Student: The target is the DBINO domain of the chromatin-remodeling ATPase INO80 from Neurospora crassa.

Target sequence: IWRDLARKDVNKVFRLAIDSYSTKSSNLKKTAILASKEAKRWQLRTNKGTKDLQARAKRVMRDMMGFWKRNEREERDLRKAAEKQELENARKEEADREAARQKRKLNFLISQTELYSHFIGKKIKT

Starting minibinder: GAEPDARETIWRLRQLRAAANMFGTLHSLLADSGIVSPDDIDYFARRHQANLRELRRLEALGPDATDAELDRAVAAAMALDRSMVEAVERAERQ

Backbone model:
């Protein structure tokens, strides 16, 4: 039993040492790979290809500034169209109300004329 | 009345999204090109994310987003665009 426990302890310590070394080695490899990738990215950024990226970036900046100017004009046009539509709707509503008033006025006058003719007709018959 | 106002609000939200997409494209190109320092790239990324958070909130409101909220979002987007252009111009003078 004691021999078995001592052997288990030695094996456990040995595995911990190997795992620690393996972890440190893996972390160093990961760091070196990241550093190498960053170095390559820097080289590519300074190479002839960066000229194309810079030209594309300048084009996007120009489009971006033009985008806002067009948006301002389009928004103004949308507001003007909405105001014009609202004025047309208001004029139509007013015209409809006026037509209804004239129709009611006419119907009232017709009713008065019919009553007057009824009274006059009765008076004449006698 | 309410239908034309809702159409304008949705149109404005779509324009804000388009502007955010254009900035994201520019940010990626500048990050890859090396014109602008990594610190400035990180700064502009944080500002862009703040604008995107507000834009997502306004998009969830849809037609209920107010003109004042949309005006502030447009101003923030234009300010971010201007700041990036200025950073590029400074870097090219160096």
């Amino acid at each position: 039993i004691w021999r078995d426990l001592a052997r288990k302890d030695v094996n456990k310590v040995f595995r911990l040492a190997i795992d620690s070394y393996s972890t440190k080695s893996s972390n160093l490899k990961k760091t070196a790979i990241l550093a190498s990738k960053e170095a390559k990215r820097w080289q590519l950024r300074t190479n002839k290809g960066t000229k194309d990226l810079q030209a594309r970036a300048k084009r996007v900046m120009r489009d971006m500034m033009g985008f806002w100017k067009r948006n301002e004009r389009e928004e103004r046009d949308l507001r003007k169209a909405a105001e014009k539509q609202e004025l047309e709707n208001a004029r139509k509503e007013e015209a409809d109300r006026e037509a209804a008033r004239q129709k009611r006025k006419l119907n009232f006058l017709i009713s008065q004329t019919e009553l007057y003719s009824h009274f006059i007709g009765k008076k004449i018959k006698t | 009345g309410a239908e034309p106002d809702a159409r304008e609000t949705i149109w404005r939200l779509r324009q804000l999204r388009a502007a955010a997409n254009m900035f994201g494209t520019l940010h990626s190109l500048l990050a890859d090109s090396g014109i602008v320092s990594p610190d400035d790239i990180d700064y502009f990324a944080r500002r862009h994310q703040a604008n995107l958070r507000e834009l997502r909130r306004l998009e969830a409101l849809g037609p209920d987003a107010t003109d004042a909220e949309l005006d502030r979002a447009v101003a923030a987007a234009m300010a971010l665009d201007r700041s990036m252009v200025e950073a590029v111009e400074r870097a090219e003078r160096q």

Every structure and effect described here comes from a computed prediction of the interface, not from measurement.

With the starting binder as the template, does the mutant carrying p.Thr25Val and p.Asp32Glu lose affinity for the target?

Tutor: No, predicted affinity is preserved. In binder helix 1, residue 25 only grazes target Val60, whether threonine or valine. The longer Glu32 rests against target Leu53, which aspartate hardly reaches, but this brings no clear benefit. The template stays.

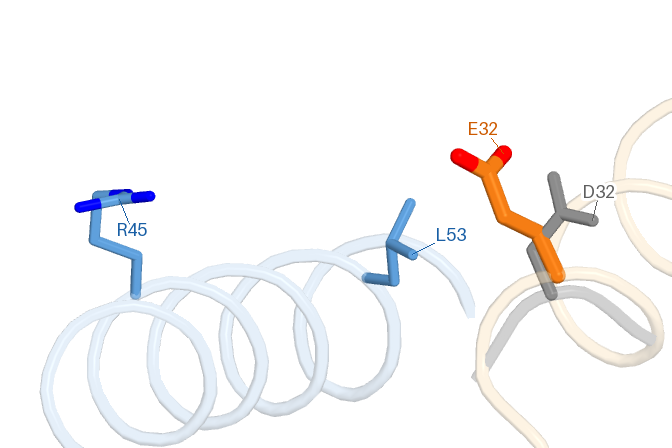
Binder p.Asp32Glu beside target Arg45 and Leu53, with the old side chain gray, the new one orange and target residues blue. The close-ups each come from a single predicted structure, whose polar contacts are dashed; only those that persist from model to model count as bonds in the text.

Student: Does the binder bind better with p.Glu8Gln and p.Gln15Arg?

Tutor: No, predicted binding is about the same. In helix 1, Gln8 removes a negative charge near target Glu75 and touches target Leu78. Arg15 keeps glutamine's contact with target Phe67, hydrogen-bonds to target Asn71 and pairs with target Glu74, but also approaches the target's positive Arg70. Gains and costs may cancel, and neither mutation is kept.

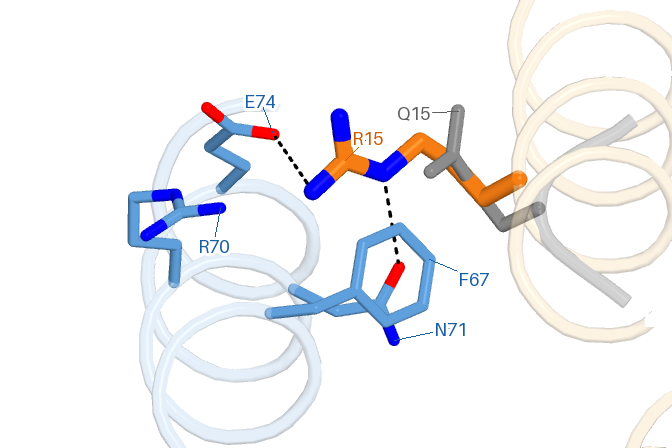
Binder p.Gln15Arg with target Phe67, Arg70, Asn71 and Glu74.

Student: True or false: compared with the template, p.Val85Trp with p.Val88Phe changes binding very little.

Tutor: False; predicted binding improves. Both valines in helix 3 touch only target Met61. Trp85 spans target Met61 and Met65, while Phe88 reaches target Gln54, Lys58 and Met61. The aromatic rings probably cover more of this methionine-rich surface, though their separate contributions are unknown. This mutant becomes the template.

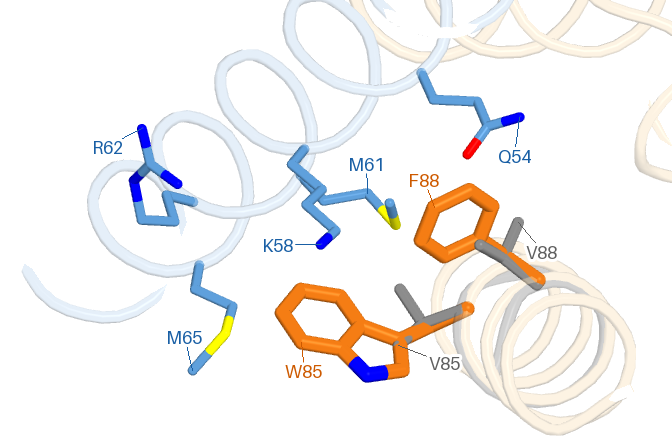
Binder p.Val85Trp and p.Val88Phe with target Gln54, Lys58, Met61, Arg62 and Met65, the old binder overlaid on the new pose.

Student: Rate p.Ala77Val: helps, hurts, or neutral?

Tutor: Neutral, as modelled. Either side chain in helix 3 meets target Trp68. The binder shifts, gaining contacts that include hydrogen bonds to target Lys30 and Thr31, while its Trp85 leaves target Met65 and its Phe88 leaves target Met61. The trade appears even, so Ala77 stays.

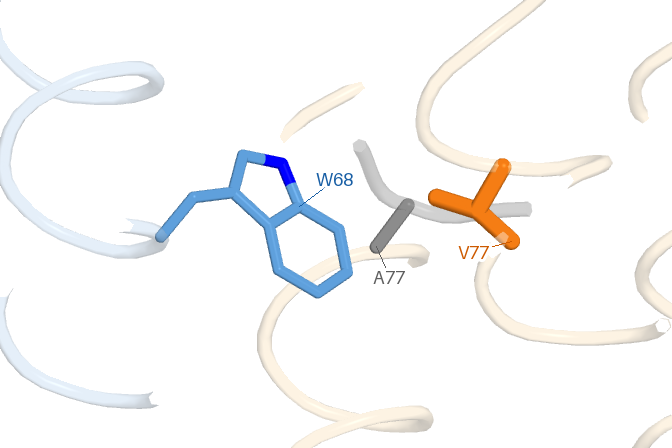
Binder p.Ala77Val with target Trp68.

Student: Does the mutant with p.Ala18Glu and p.Asp32Ala lose affinity?

Tutor: Yes, predicted affinity falls sharply. In the template's helix 1, Ala18 lies against target Phe67 and Asp32 skims target Leu53. The mutant cannot be placed reliably on the target, so contacts cannot explain the loss or assign it to either mutation. The template is unchanged.

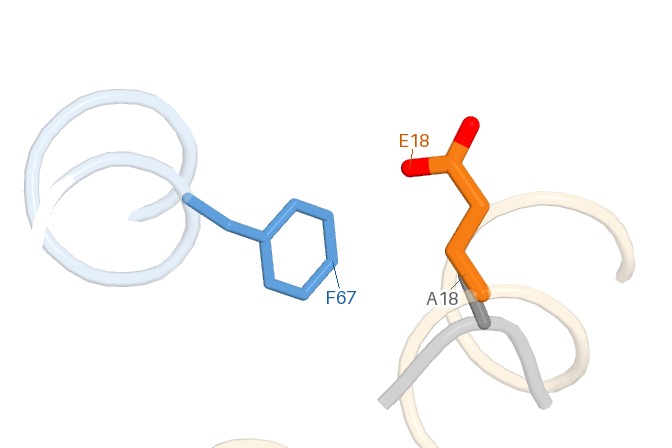
Binder p.Ala18Glu with target Phe67.

Student: Is binding better with p.Asp5Gln?

Tutor: No, it is computed to be much the same. Neither residue makes a lasting target contact from this spot early in helix 1, which may be why the charge matters little. Binder Trp11 loses touch with target Asn71, and the mutation is left out.

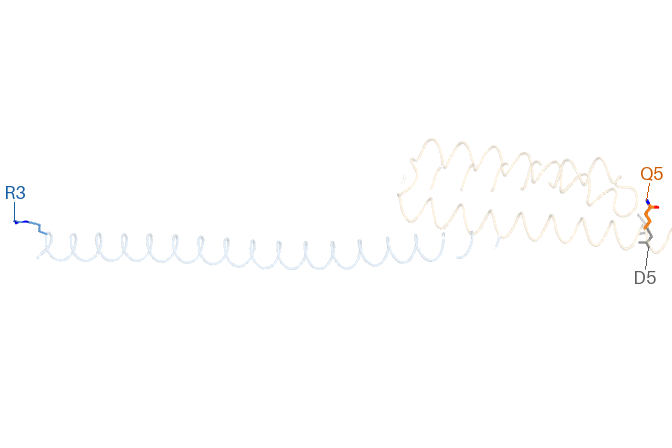
Binder p.Asp5Gln with target Arg3.

Student: True or false: p.Ile35Val with p.Asp81Ser makes little difference to binding.

Tutor: False; predicted binding deteriorates. Local contacts persist: loop residue 35 still meets target Gln54, and residue 81 in helix 3 still touches target Met64 and hydrogen-bonds to target Trp68. However, the binder moves, and helix 1 loses contacts with target Phe67 and Asn71 while gaining others at target Val10, Asn11 and Phe14. The shorter side chains may support the original placement less well, but neither is tested alone. Both are dropped.

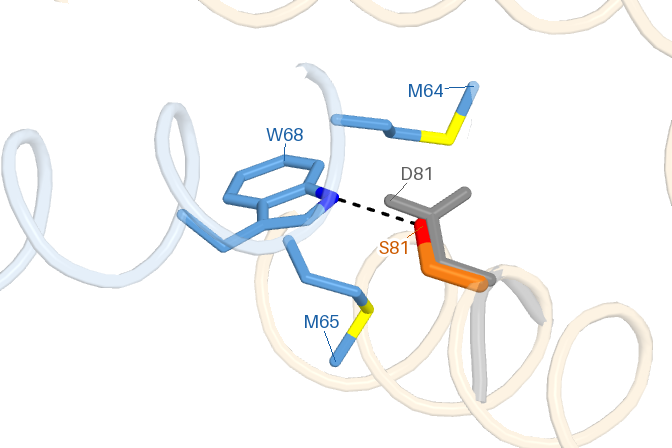
Binder p.Asp81Ser with target Met64, Met65 and Trp68, the old binder overlaid on the new pose.

Student: Does p.Met78Gln help, hurt, or come out neutral?

Tutor: It is predicted to be neutral. Glutamine in helix 3 leans on target Trp68 as methionine does, suggesting that a polar chain of similar length suffices. Binder Leu26 loses contact with target Met64. The template keeps Met78.

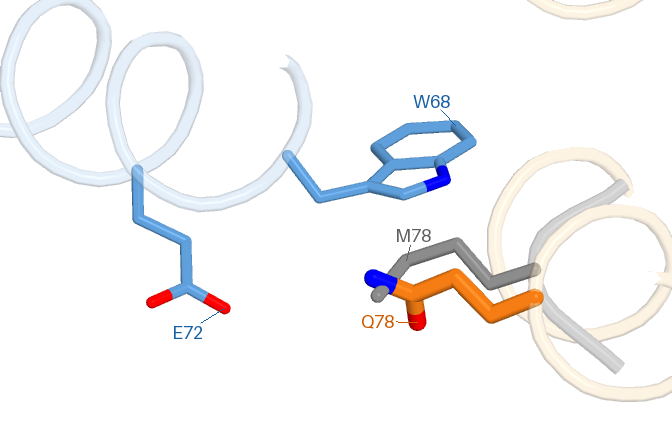
Binder p.Met78Gln with target Trp68 and Glu72.

Student: Does the p.Leu26Ile mutant lose affinity?

Tutor: No, affinity is expected to hold. Leu26 in helix 1 touches target Ala57, Met61 and Met64, whereas isoleucine, branching nearer the backbone, touches target Val60 and Met61. Either shape seems to suit this hydrophobic patch, and leucine stays.

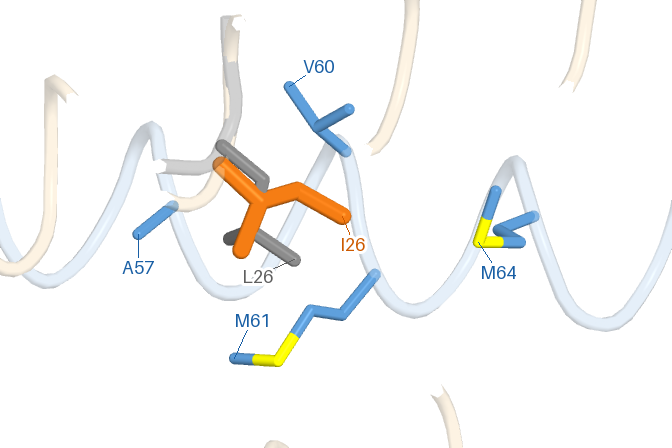
Binder p.Leu26Ile with target Ala57, Val60, Met61 and Met64.

Student: Does the binder bind better with p.Ala18Glu and p.Phe23Leu?

Tutor: Yes, better in the prediction. Both helix 1 positions keep their partners, target Phe67 for residue 18 and target Met64 for residue 23. Elsewhere, binder Leu26 loses target Met64 and binder Val74 loses target Trp68, so contacts do not explain the gain. Since p.Ala18Glu also appears in the much poorer mutant with p.Asp32Ala, the accompanying mutation seems to matter. Glu18 and Leu23 join the template.

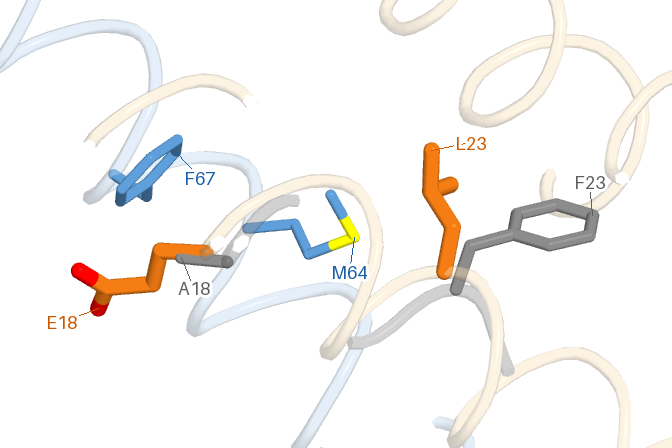
Binder p.Ala18Glu and p.Phe23Leu with target Met64 and Phe67.

Student: True or false: p.Ile35Leu changes this template's binding very little.

Tutor: True, as modelled. Both loop residues lie against target Gln54. Target Leu53 trades binder Ser33 for binder Asp32, and binder Arg12 loses its salt bridge to target Glu75, without evident net cost. Ile35 remains.

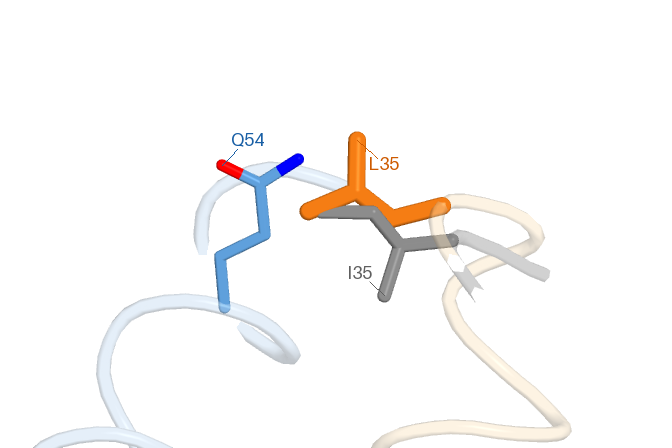
Binder p.Ile35Leu with target Gln54.

Student: Rate p.Glu8Ile: helps, hurts, or neutral?

Tutor: It helps predicted binding. Glu8 in helix 1 sits near the similarly charged target Glu75. Isoleucine removes that charge and nestles against target Leu78 and Arg79, while binder Pro4 gains contact with target Ala82. Glutamine also removes the charge, yet gives no gain alongside p.Gln15Arg, so the added hydrophobic packing probably matters. Ile8 enters the template.

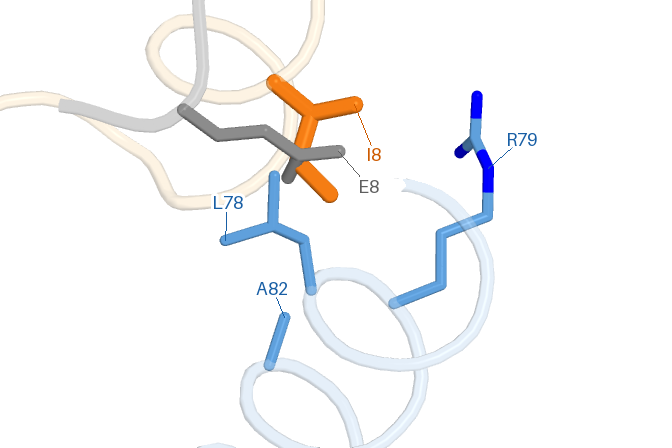
Binder p.Glu8Ile with target Leu78, Arg79 and Ala82.

Student: Is affinity lost with p.Trp11Phe and p.Gln15Asn?

Tutor: No, computed affinity is preserved. In helix 1, Phe11 keeps tryptophan's contacts with target Glu74, Glu75 and Leu78 but misses target Asn71, which residue 15 still touches. The smaller pair seems adequate, but is not carried forward.

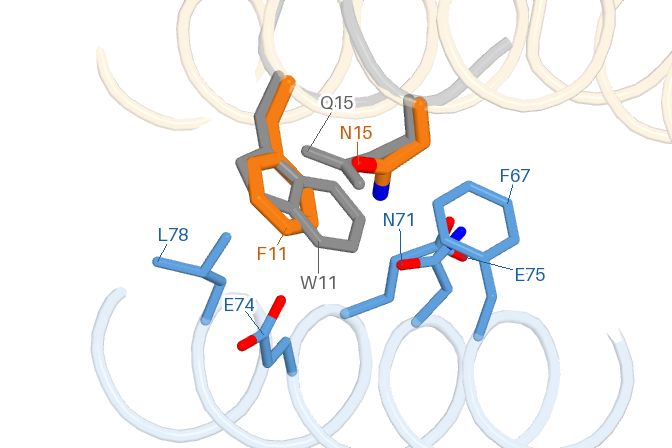
Binder p.Trp11Phe and p.Gln15Asn with target Phe67, Asn71, Glu74, Glu75 and Leu78.

Student: Does the current template bind better with p.Met78Gln?

Tutor: No, the prediction is again about the same. Residue 78 keeps its contact with target Trp68, and a new hydrogen bond from the binder's Gly1 backbone to target Glu86 brings no apparent advantage. Methionine stays.

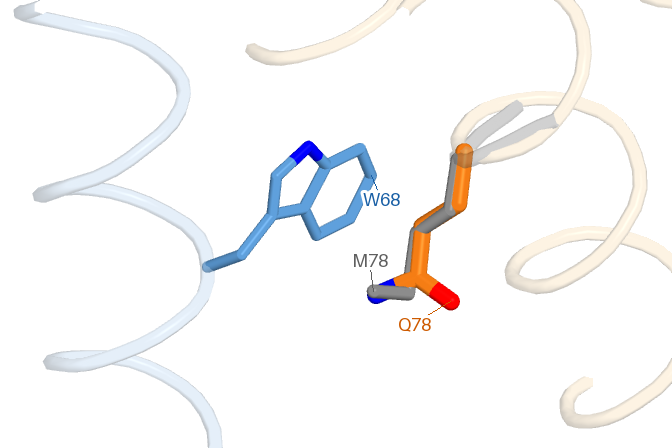
Binder p.Met78Gln with target Trp68.

Student: True or false: p.Pro4Leu leaves binding nearly unchanged.

Tutor: True, by prediction. At the start of helix 1, leucine keeps proline's contact with target Ala82 and adds target Gln85, and binder Gly1 again hydrogen-bonds to target Glu86. Extra contacts at this edge seem to count for little, so Pro4 is retained.

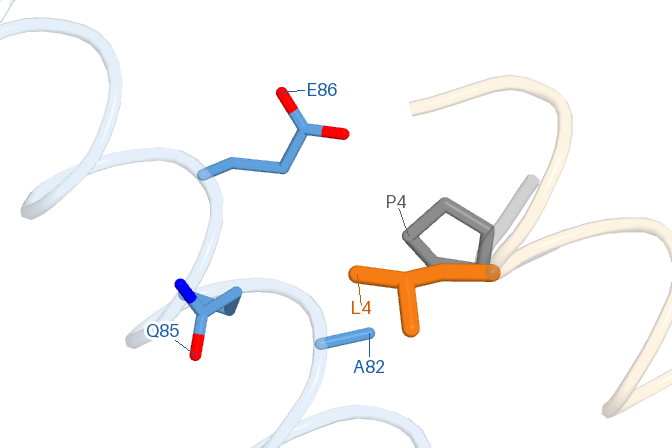
Binder p.Pro4Leu with target Ala82, Gln85 and Glu86.

Student: Which design ranks best overall?

Tutor: The template carrying p.Glu8Ile, p.Ala18Glu, p.Phe23Leu, p.Val85Trp and p.Val88Phe. Its predicted binding is far better than the starting binder's, with moderate confidence in the modelled interface.

Final sequence: GAEPDARITIWRLRQLREAANMLGTLHSLLADSGIVSPDDIDYFARRHQANLRELRRLEALGPDATDAELDRAVAAAMALDRSMWEAFERAERQ

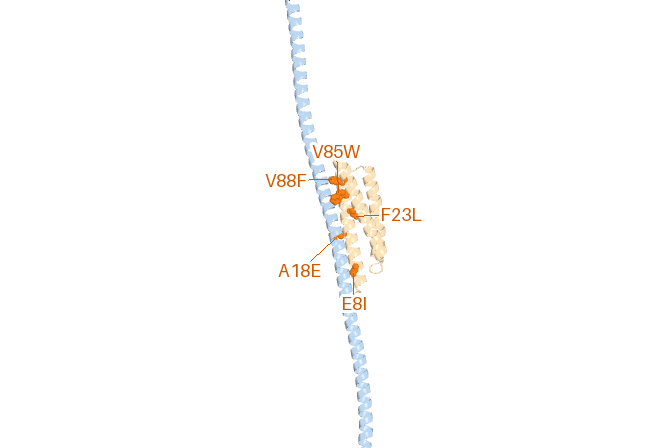
The final complex, with the target pale blue, the binder pale orange and side chains that differ from the start as orange spheres.

Student: What does this target want from a binder?

Tutor: The predictions favor hydrophobic cover along its helical face. That means aromatics at binder positions 85 and 88 around target Met61, isoleucine at 8 against target Leu78, and leucine or isoleucine at 26. Binder Glu18 and Leu23 are favored as a pair, beside target Phe67 and Met64. A ring at binder position 11 covers target Glu74, Glu75 and Leu78, while binder residues 19, 77, 78 and 81 gather around target Trp68, with methionine or glutamine acceptable at 78.

They argue against glutamate at binder position 8, shortening binder Ile35 and Asp81 together, and especially combining p.Ala18Glu with p.Asp32Ala.